# Shaping a helical minibinder for a hydrogenase maturation protease

The site addressed here, on a hydrogenase maturation protease from Nitrospinaceae, poses a problem of mixed chemistry. Valines, methionines and a phenylalanine offer a nonpolar surface, but acidic side chains, a lysine and polar loops lie right beside it. A binder must cover the first kind of surface while accommodating the charges and hydrogen-bonding groups of the second.

The target sequence is: MNQLTNHMTQGIFIVGVGNQYRHDDGAGLEVVRRIKKLREDIECVEQSGEGVQLMDTWKERNHVILIDAVSSSKAPGTLHCINANKEPLPKNWFSCSTHNFGVAEAVEMSNVMDTLPVTLQIFGIEGNCFDPGEGLTPEVEQAVNRVVEQIQSIVDGEQ

The starting design, a 65-residue minibinder that meets the site with two helices, is: PSSSSSAGGKLSEEEIRRKLRRMAEIFFDQFERFKEEHGEPSEEDYEEAESQLSEFYAELIERNR

Structure prediction before any mutation:
């Protein structure tokens, strides 16, 4: 297979999205940081959620798992799991984001361009506090642990 | 969506999708050429690219909501 004309990479790629200076908006970043401490075999990156960079990052990937904090009027720490290839993202989930072209827009644009990964799974962690400041609220802290466990299970089940 | 918005110059979802695709193809072709000339984009380069793309995206979507 000619890698120069087909940039699809094997394996699962983890993208943690957020801003650690807005409390629970750091949840996705914390998931990645914990995975990195536990596993050297899982490729992970941290991103702010800027949509052009997200699209550049996930294009030509086979399986991507993205983690981000969301706000959808559910109880803090609620986990939302979406397969972005099969259903649209609720844009109102990301109303806490400061990016005008963020996760939801990047997914929509990738769909329009046919550049979505073969599988794009999104874990939305319902946040409680998005004010300026560092540190996760207790409910989100527990949700981060659950997502780390689920990602490891997914990675181990595919291998 | 309402029938009056269609008569008032609003685009169908299919037309919006086609315009988004065309704009995105042009934009990302230009962005790839930028990367070939200047190397790996900095955070500032991505922020500028986002700003340019988001203005068009917002205008197209906002005008046709």
């Amino acid at each position: 297979m000619n890698q120069l004309t087909n940039h699809m990479t094997q394996g699962i790629f983890i993208v943690g999205v957020g801003n650690q200076y807005r409390h629970d908006d750091g949840a996705g970043l914390e998931v990645v940081r914990r995975i990195k401490k536990l596993r050297e075999d899982i490729e992970c990156v941290e991103q702010s959620g800027e949509g052009v960079q997200l699209m550049d990052t996930w294009k030509e990937r086979n399986h991507v798992i993205l983690i981000d904090a969301v706000s959808s009027s559910k109880a803090p720490g609620t986990l939302h799991c979406i397969n972005a290839n099969k259903e649209p993202l609720p844009k109102n989930w990301f109303s806490c984001s400061t990016h005008n072209f963020g996760v939801a827009e990047a997914v929509e644009m990738s769909n329009v361009m046919d550049t979505l990964p073969v599988t794009l799974q999104i874990f939305g962690i319902e946040g409680n506090c998005f004010d300026p400041g560092e540190g996760l609220t207790p409910e989100v802290e527990q949700a981060v642990n659950r997502v780390v466990e689920q990602i490891q299970s997914i990675v181990d089940g595919e291998q | 969506p309402s029938s009056s918005s269609s008569a008032g110059g609003k685009l169908s979802e299919e037309e919006i999708r086609r315009k988004l695709r065309r704009m995105a193809e042009i934009f990302f072709d230009q962005f790839e050429r930028f990367k070939e000339e200047h190397g790996e984009p900095s955070e500032e380069d991505y922020e500028e690219a986002e700003s340019q793309l988001s203005e068009f995206y917002a205008e197209l979507i906002e005008r046709n909501r």

All structures and binding effects described here are computed predictions, and none is a laboratory measurement. Each design makes one edit to the working design, meaning the best found up to that point, and is compared with it.

## 1. Phe28 to Leu

Following the edit of Phe28 to Leu, the binder is predicted to bind much more weakly. On the binder's first helix, the phenylalanine spans the target's Val52, Met55 and Met113, whereas leucine reaches only Met113. The smaller side chain seems unable to bridge this nonpolar patch, and Phe28 stays.

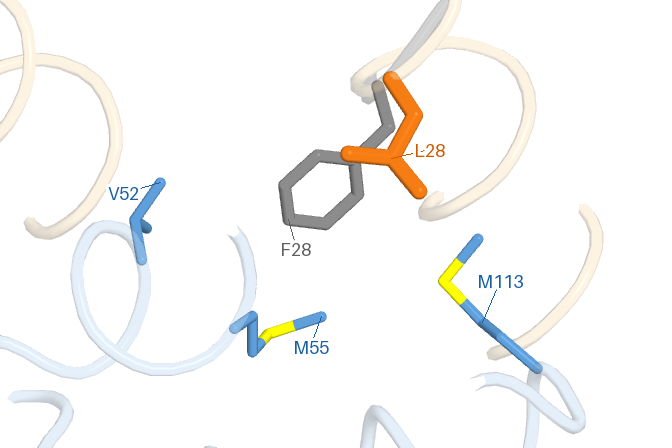
Phe28 to Leu beside target Val52, Met55 and Met113, with the old side chain in gray, the new one in orange and target residues in blue. In every panel, a dashed line is a polar contact in that particular model; the description keeps to bonds found in a majority of the models.

## 2. Phe34 to Tyr

Phe34 to Tyr is likely a setback. Neither residue makes steady contact with the target from this first-helix position. Elsewhere, hydrogen bonds from binder Tyr46 to target Asp56 and from binder Tyr57 to target Lys91 disappear. The effect may be indirect, since no local contact explains it, and the edit is dropped.

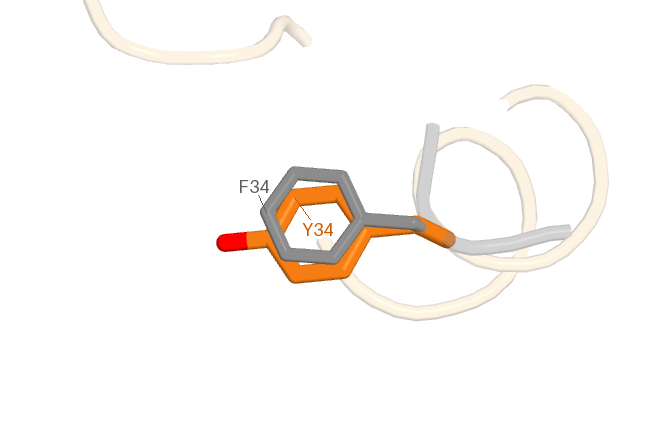
Phe34 to Tyr, with the old binder laid onto the new pose and no target residue near enough to draw.

## 3. Ala49 to Leu

Taken on its own, Ala49 to Leu appears to disfavor binding in the model. Alanine, on the second helix, sits against target Val52, but the larger leucine only grazes it, and binder Phe31 loses its own contact with that valine. The space probably suits a small side chain, so alanine is retained.

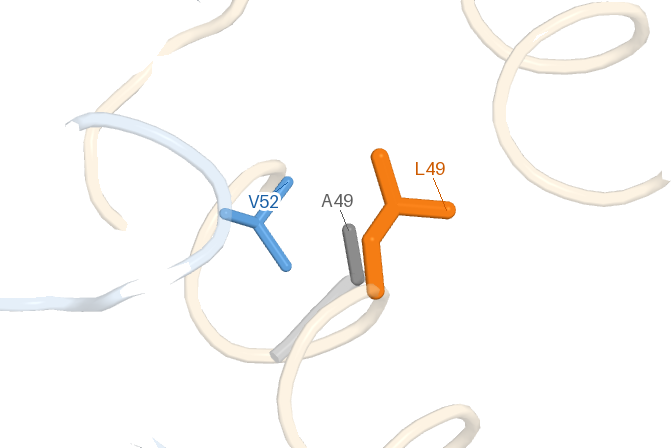
Ala49 to Leu beside target Val52.

## 4. Phe31 to Tyr

The Phe31 to Tyr variant is predicted to perform worse than the working design. The ring still meets target Val52 from the first helix, but binder Tyr46 loses its hydrogen bond to target Asp56, and binder Tyr57 leaves target Phe101. The added hydroxyl finds no partner on the target and may disturb the surrounding fit. Phe31 stays.

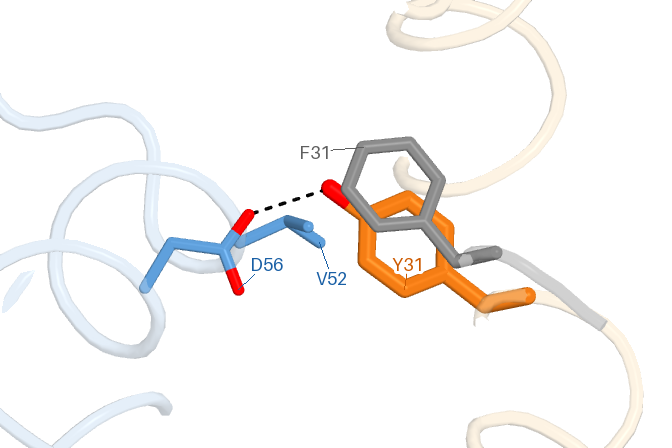
Phe31 to Tyr with target Val52 and Asp56.

## 5. Ala24 to Pro

With Ala24 changed to Pro, the binder is a far weaker predicted hit. Alanine nestles against target Met109 and Met113, while the proline variant cannot be placed reliably on the target. Proline lacks the amide hydrogen that a helix needs and probably distorts the first helix at this close approach. The edit is discarded.

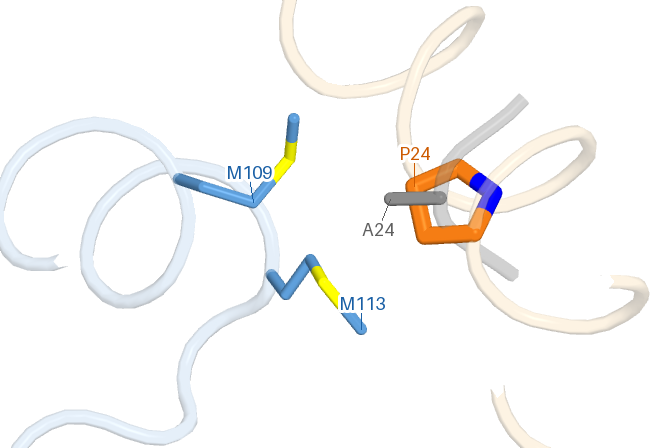
Ala24 to Pro with target Met109 and Met113.

## 6. Glu50 to Ser

Following the edit of Glu50 to Ser, the binder is predicted to bind more strongly. The binder's glutamate, on the second helix, hydrogen-bonds to target His99 and the backbone of Phe101, but it also presses against the target's own Glu50, another negative charge. Serine gives up those bonds for new ones to the backbone of target Gly51 and Val52, and touches target Glu50 and Phe101. Binder Glu43 also gains a hydrogen bond to target Ser48, while binder Tyr57 loses contact with target Phe101 and Glu105.

Relief of repulsion and a closer fit to the backbone may both contribute, although binder Glu47 now lies near the same target acid. Ser50 enters the working design.

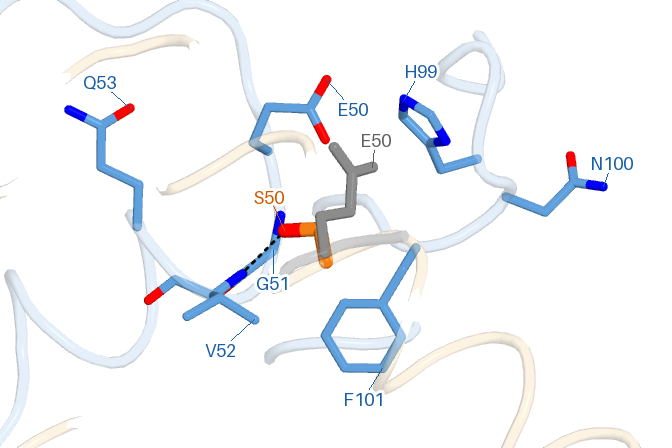
Binder Glu50 to Ser among target Glu50, Gly51, Val52, Gln53, His99, Asn100 and Phe101.

## 7. Tyr57 to Ile

Tyr57 to Ile is likely an improvement. Farther along the second helix, the tyrosine hydrogen-bonds to target Glu108 and lies against that residue and Met109. Isoleucine abandons the glutamate and settles against target Phe101 and Met109. A compact aliphatic group may suit these nonpolar neighbors better than a long phenolic one, even at the cost of a hydrogen bond. Ile57 is carried forward with Ser50.

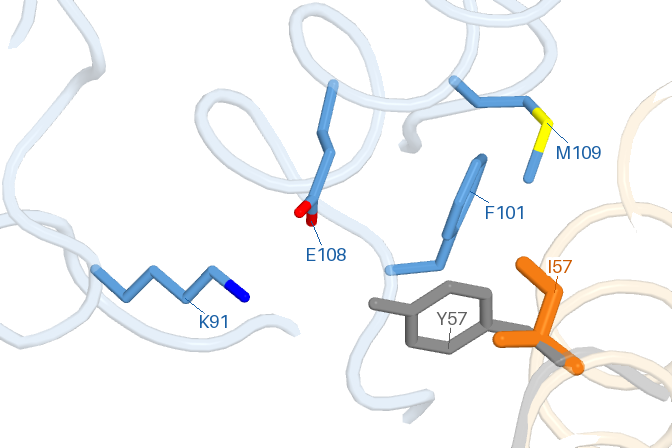
Tyr57 to Ile with target Lys91, Phe101, Glu108 and Met109.

## 8. Tyr46 to Glu

On its own, Tyr46 to Glu appears to disfavor predicted binding strongly. This second-helix tyrosine covers target Val52, Gln53 and Asp56 and hydrogen-bonds to the aspartate. With glutamate, no dependable bound arrangement emerges. The edit removes a broad ring and would put a negative charge near Asp56, either of which could be costly. Tyr46 stays.

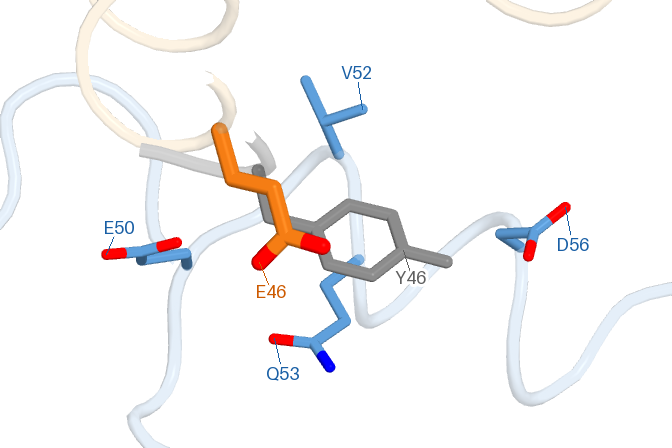
Tyr46 to Glu with target Glu50, Val52, Gln53 and Asp56.

## 9. Glu43 to Gln

The Glu43 to Gln variant is predicted to perform on par with the working design. Both side chains hydrogen-bond to target Ser48 from the beginning of the second helix, which suggests that this contact does not need a charge. With no clear gain, Glu43 remains.

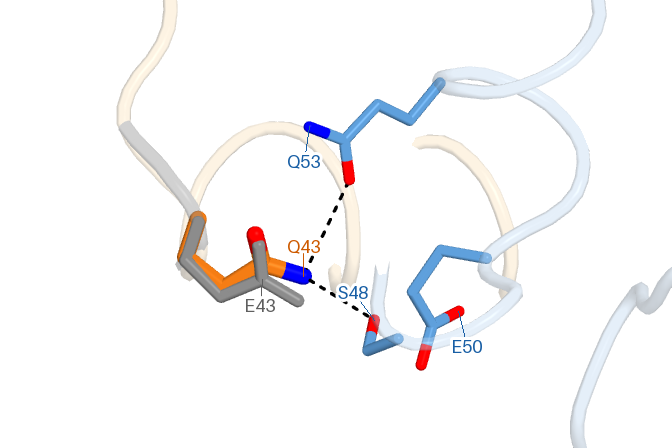
Glu43 to Gln with target Ser48, Glu50 and Gln53.

## 10. Leu53 to Tyr

With Leu53 changed to Tyr, the binder is a much weaker predicted hit. From the second helix, leucine touches both Val52 and Phe101 of the target. Tyrosine keeps only Phe101, and binder Ile57 loses its contact with that ring. The larger, more polar side chain probably fits poorly between the two nonpolar residues, and Leu53 is kept.

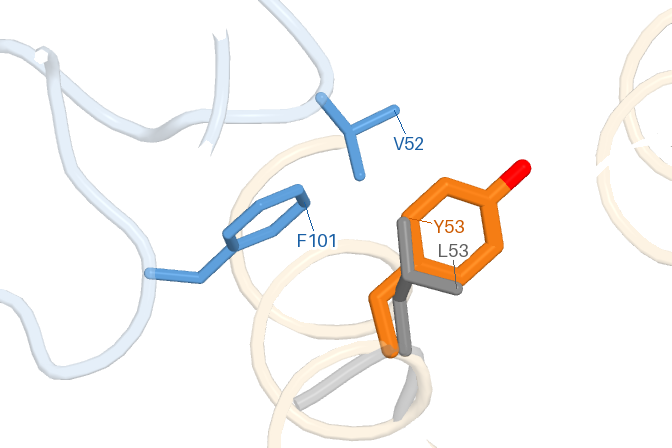
Leu53 to Tyr with target Val52 and Phe101.

## 11. Ile57 to Val

Following the edit of Ile57 to Val, the binder is predicted to bind about as strongly as before. The shorter valine loses target Phe101 and only brushes Met109, while binder Ser54 gains contact and a backbone hydrogen bond with target Asn100. These shifts may offset each other, or the earlier gain at position 57 may owe more to removing tyrosine than to isoleucine's particular contacts. Ile57 stays.

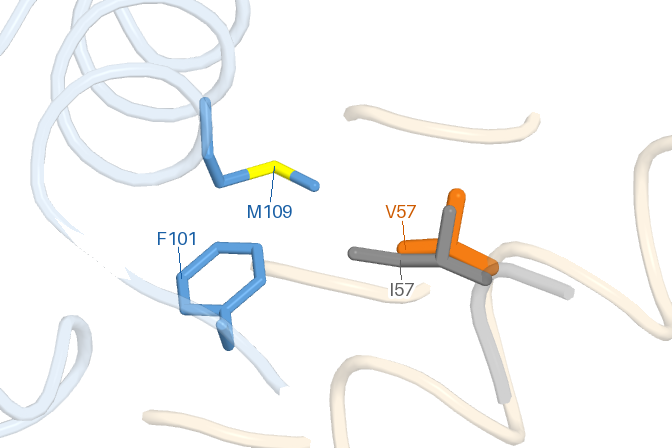
Ile57 to Val with target Phe101 and Met109.

## 12. Tyr46 to Val

Tyr46 to Val is likely a major setback. Valine retains only target Gln53, losing Val52 and both the contact and the hydrogen bond with Asp56. Binder Glu43 and Ala49 also lose their partners, target Ser48 and Val52. Because a neutral replacement fares badly too, charge alone cannot explain the sensitivity of this position, and the tyrosine's reach and hydroxyl probably matter. The edit is dropped.

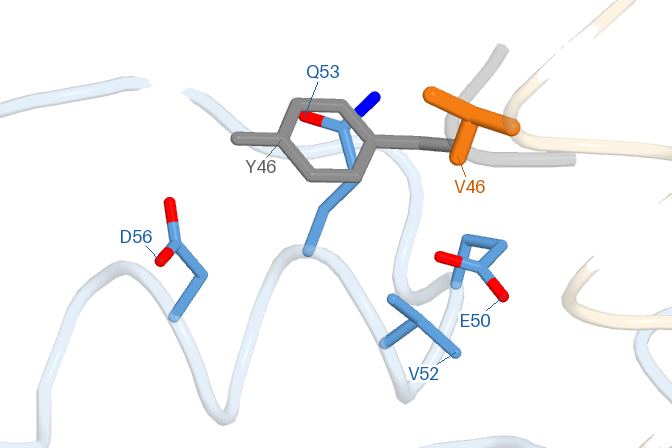
Tyr46 to Val with target Glu50, Val52, Gln53 and Asp56.

## 13. Glu47 to Ala

Taken on its own, Glu47 to Ala appears neutral for predicted binding. Alanine preserves the second helix's contact with target Glu50 and removes the negative charge beside it. That repulsion seems to cost little here, so two nearby acids do not guarantee room for improvement. Glu47 remains.

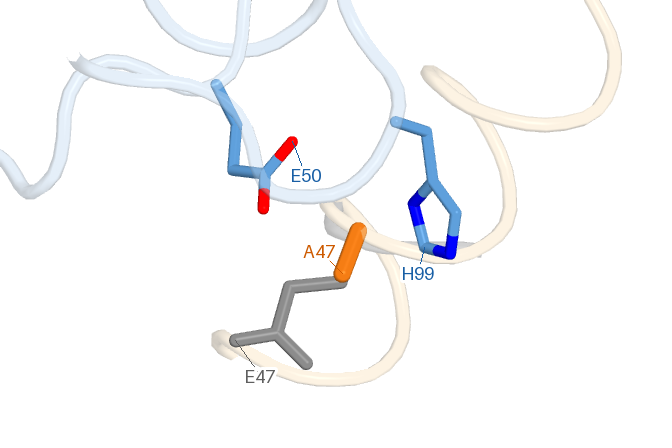
Glu47 to Ala with target Glu50 and His99.

## 14. Phe28 to Tyr

The Phe28 to Tyr variant is predicted to perform worse than the working design. Tyrosine keeps target Met113 and gains contact and a hydrogen bond with Lys59, but leaves Val52 and Met55. Leucine loses the same two residues, which suggests that covering them is the main job of this position and that a new polar bond does not compensate. Phe28 is retained.

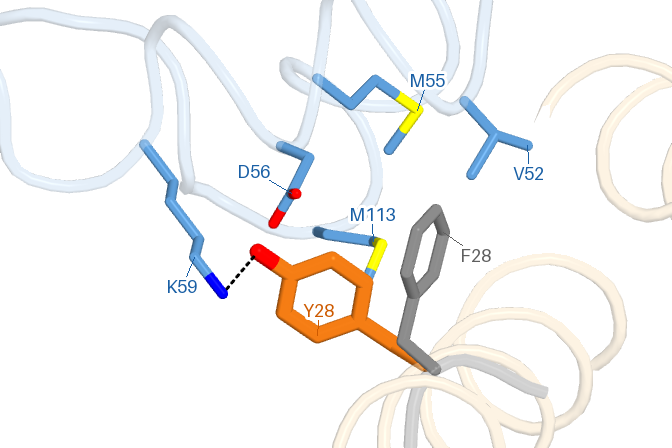
Phe28 to Tyr with target Val52, Met55, Asp56, Lys59 and Met113.

## 15. Glu25 to Leu

With Glu25 changed to Leu, the binder is a comparable predicted hit. Either side chain only skims target Met113 from the first helix, so the added hydrophobicity probably has little to bury against. A new hydrogen bond between binder Ser51 and target His99 brings no evident gain, and the edit is not adopted.

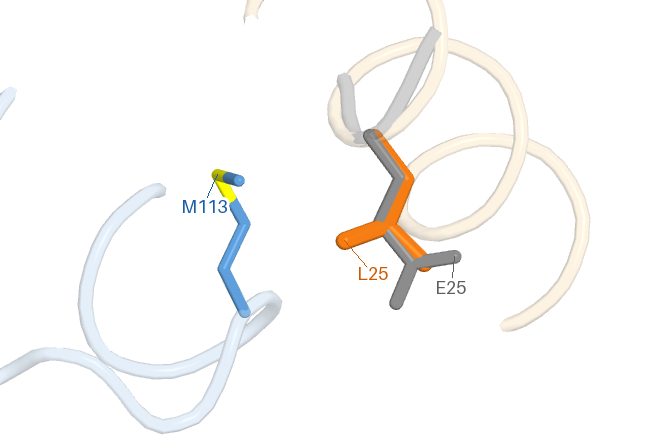
Glu25 to Leu beside target Met113.

## 16. Ser54 to His

Following the edit of Ser54 to His, predicted binding is essentially unchanged. Serine, on the second helix, hydrogen-bonds to the backbone of target His99, whereas histidine bonds to the backbone of Asn100 and rests against that residue. This target loop seems to accept either polar partner, and Ser54 stays.

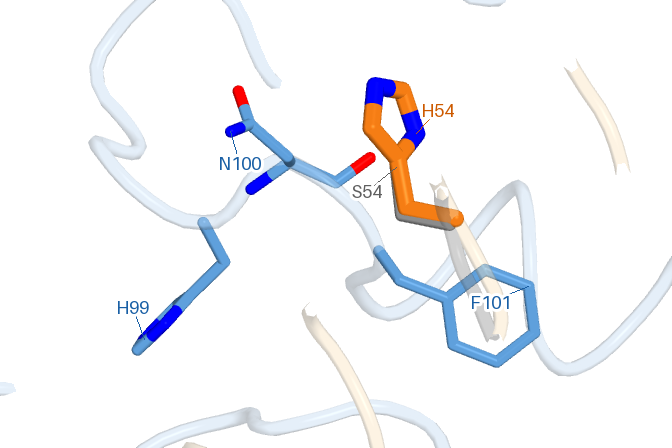
Ser54 to His with target His99, Asn100 and Phe101.

## 17. Ala49 to His

Ala49 to His is likely a setback. Like leucine at this position, histidine makes only marginal contact with target Val52. Binder Leu53 also loses that valine, and binder Glu43 loses its hydrogen bond to target Ser48. Since nonpolar and polar replacements both fare worse, size is the likelier cause, and Ala49 is kept.

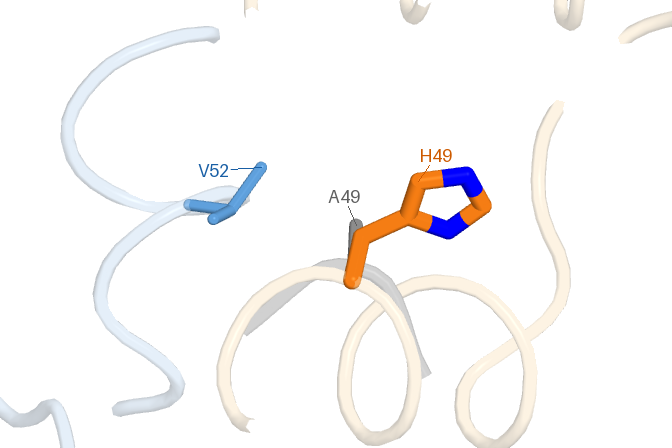
Ala49 to His beside target Val52.

## The final design

The best design overall carries Glu50 to Ser and Tyr57 to Ile. It is predicted to bind far better than the starting design, and its interface is modelled with confidence.

Its sequence is: PSSSSSAGGKLSEEEIRRKLRRMAEIFFDQFERFKEEHGEPSEEDYEEASSQLSEFIAELIERNR

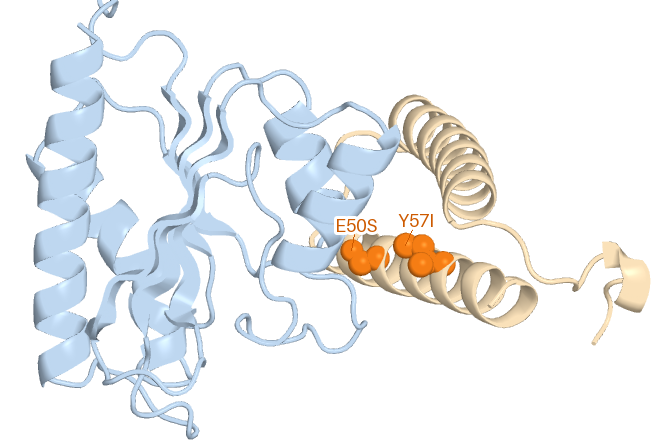
The whole final complex, with the target in pale blue, the binder in pale orange and the side chains that differ from the start as orange spheres.

## What the target asks of a binder

The predictions favor a close nonpolar fit around target Val52, Met55, Phe101, Met109 and Met113. On the binder, this means phenylalanine at 28 and 31, leucine at 53 and alanine at 24 and 49. Tyrosine at 46 joins that surface to target Asp56 through its ring and hydroxyl. Position 50 does better with a small, neutral serine that bonds to the target backbone, and position 57 with isoleucine or valine.

Binder positions 25, 43, 47 and 54 tolerate the replacements tried. Binder Arg21, Glu32 and Lys35 form modelled salt bridges with target Asp114, Lys59 and Asp56, respectively, but are never edited, so their contribution is untested.

The predictions argue against an acid at binder position 46 or 50, smaller side chains at 28 or 46, added bulk at 49 or 53, proline at 24, and hydroxyls on the phenylalanines at 28, 31 and 34. Above all, they favor keeping the target's Val52 snugly covered, even where an edit offers a new hydrogen bond in exchange.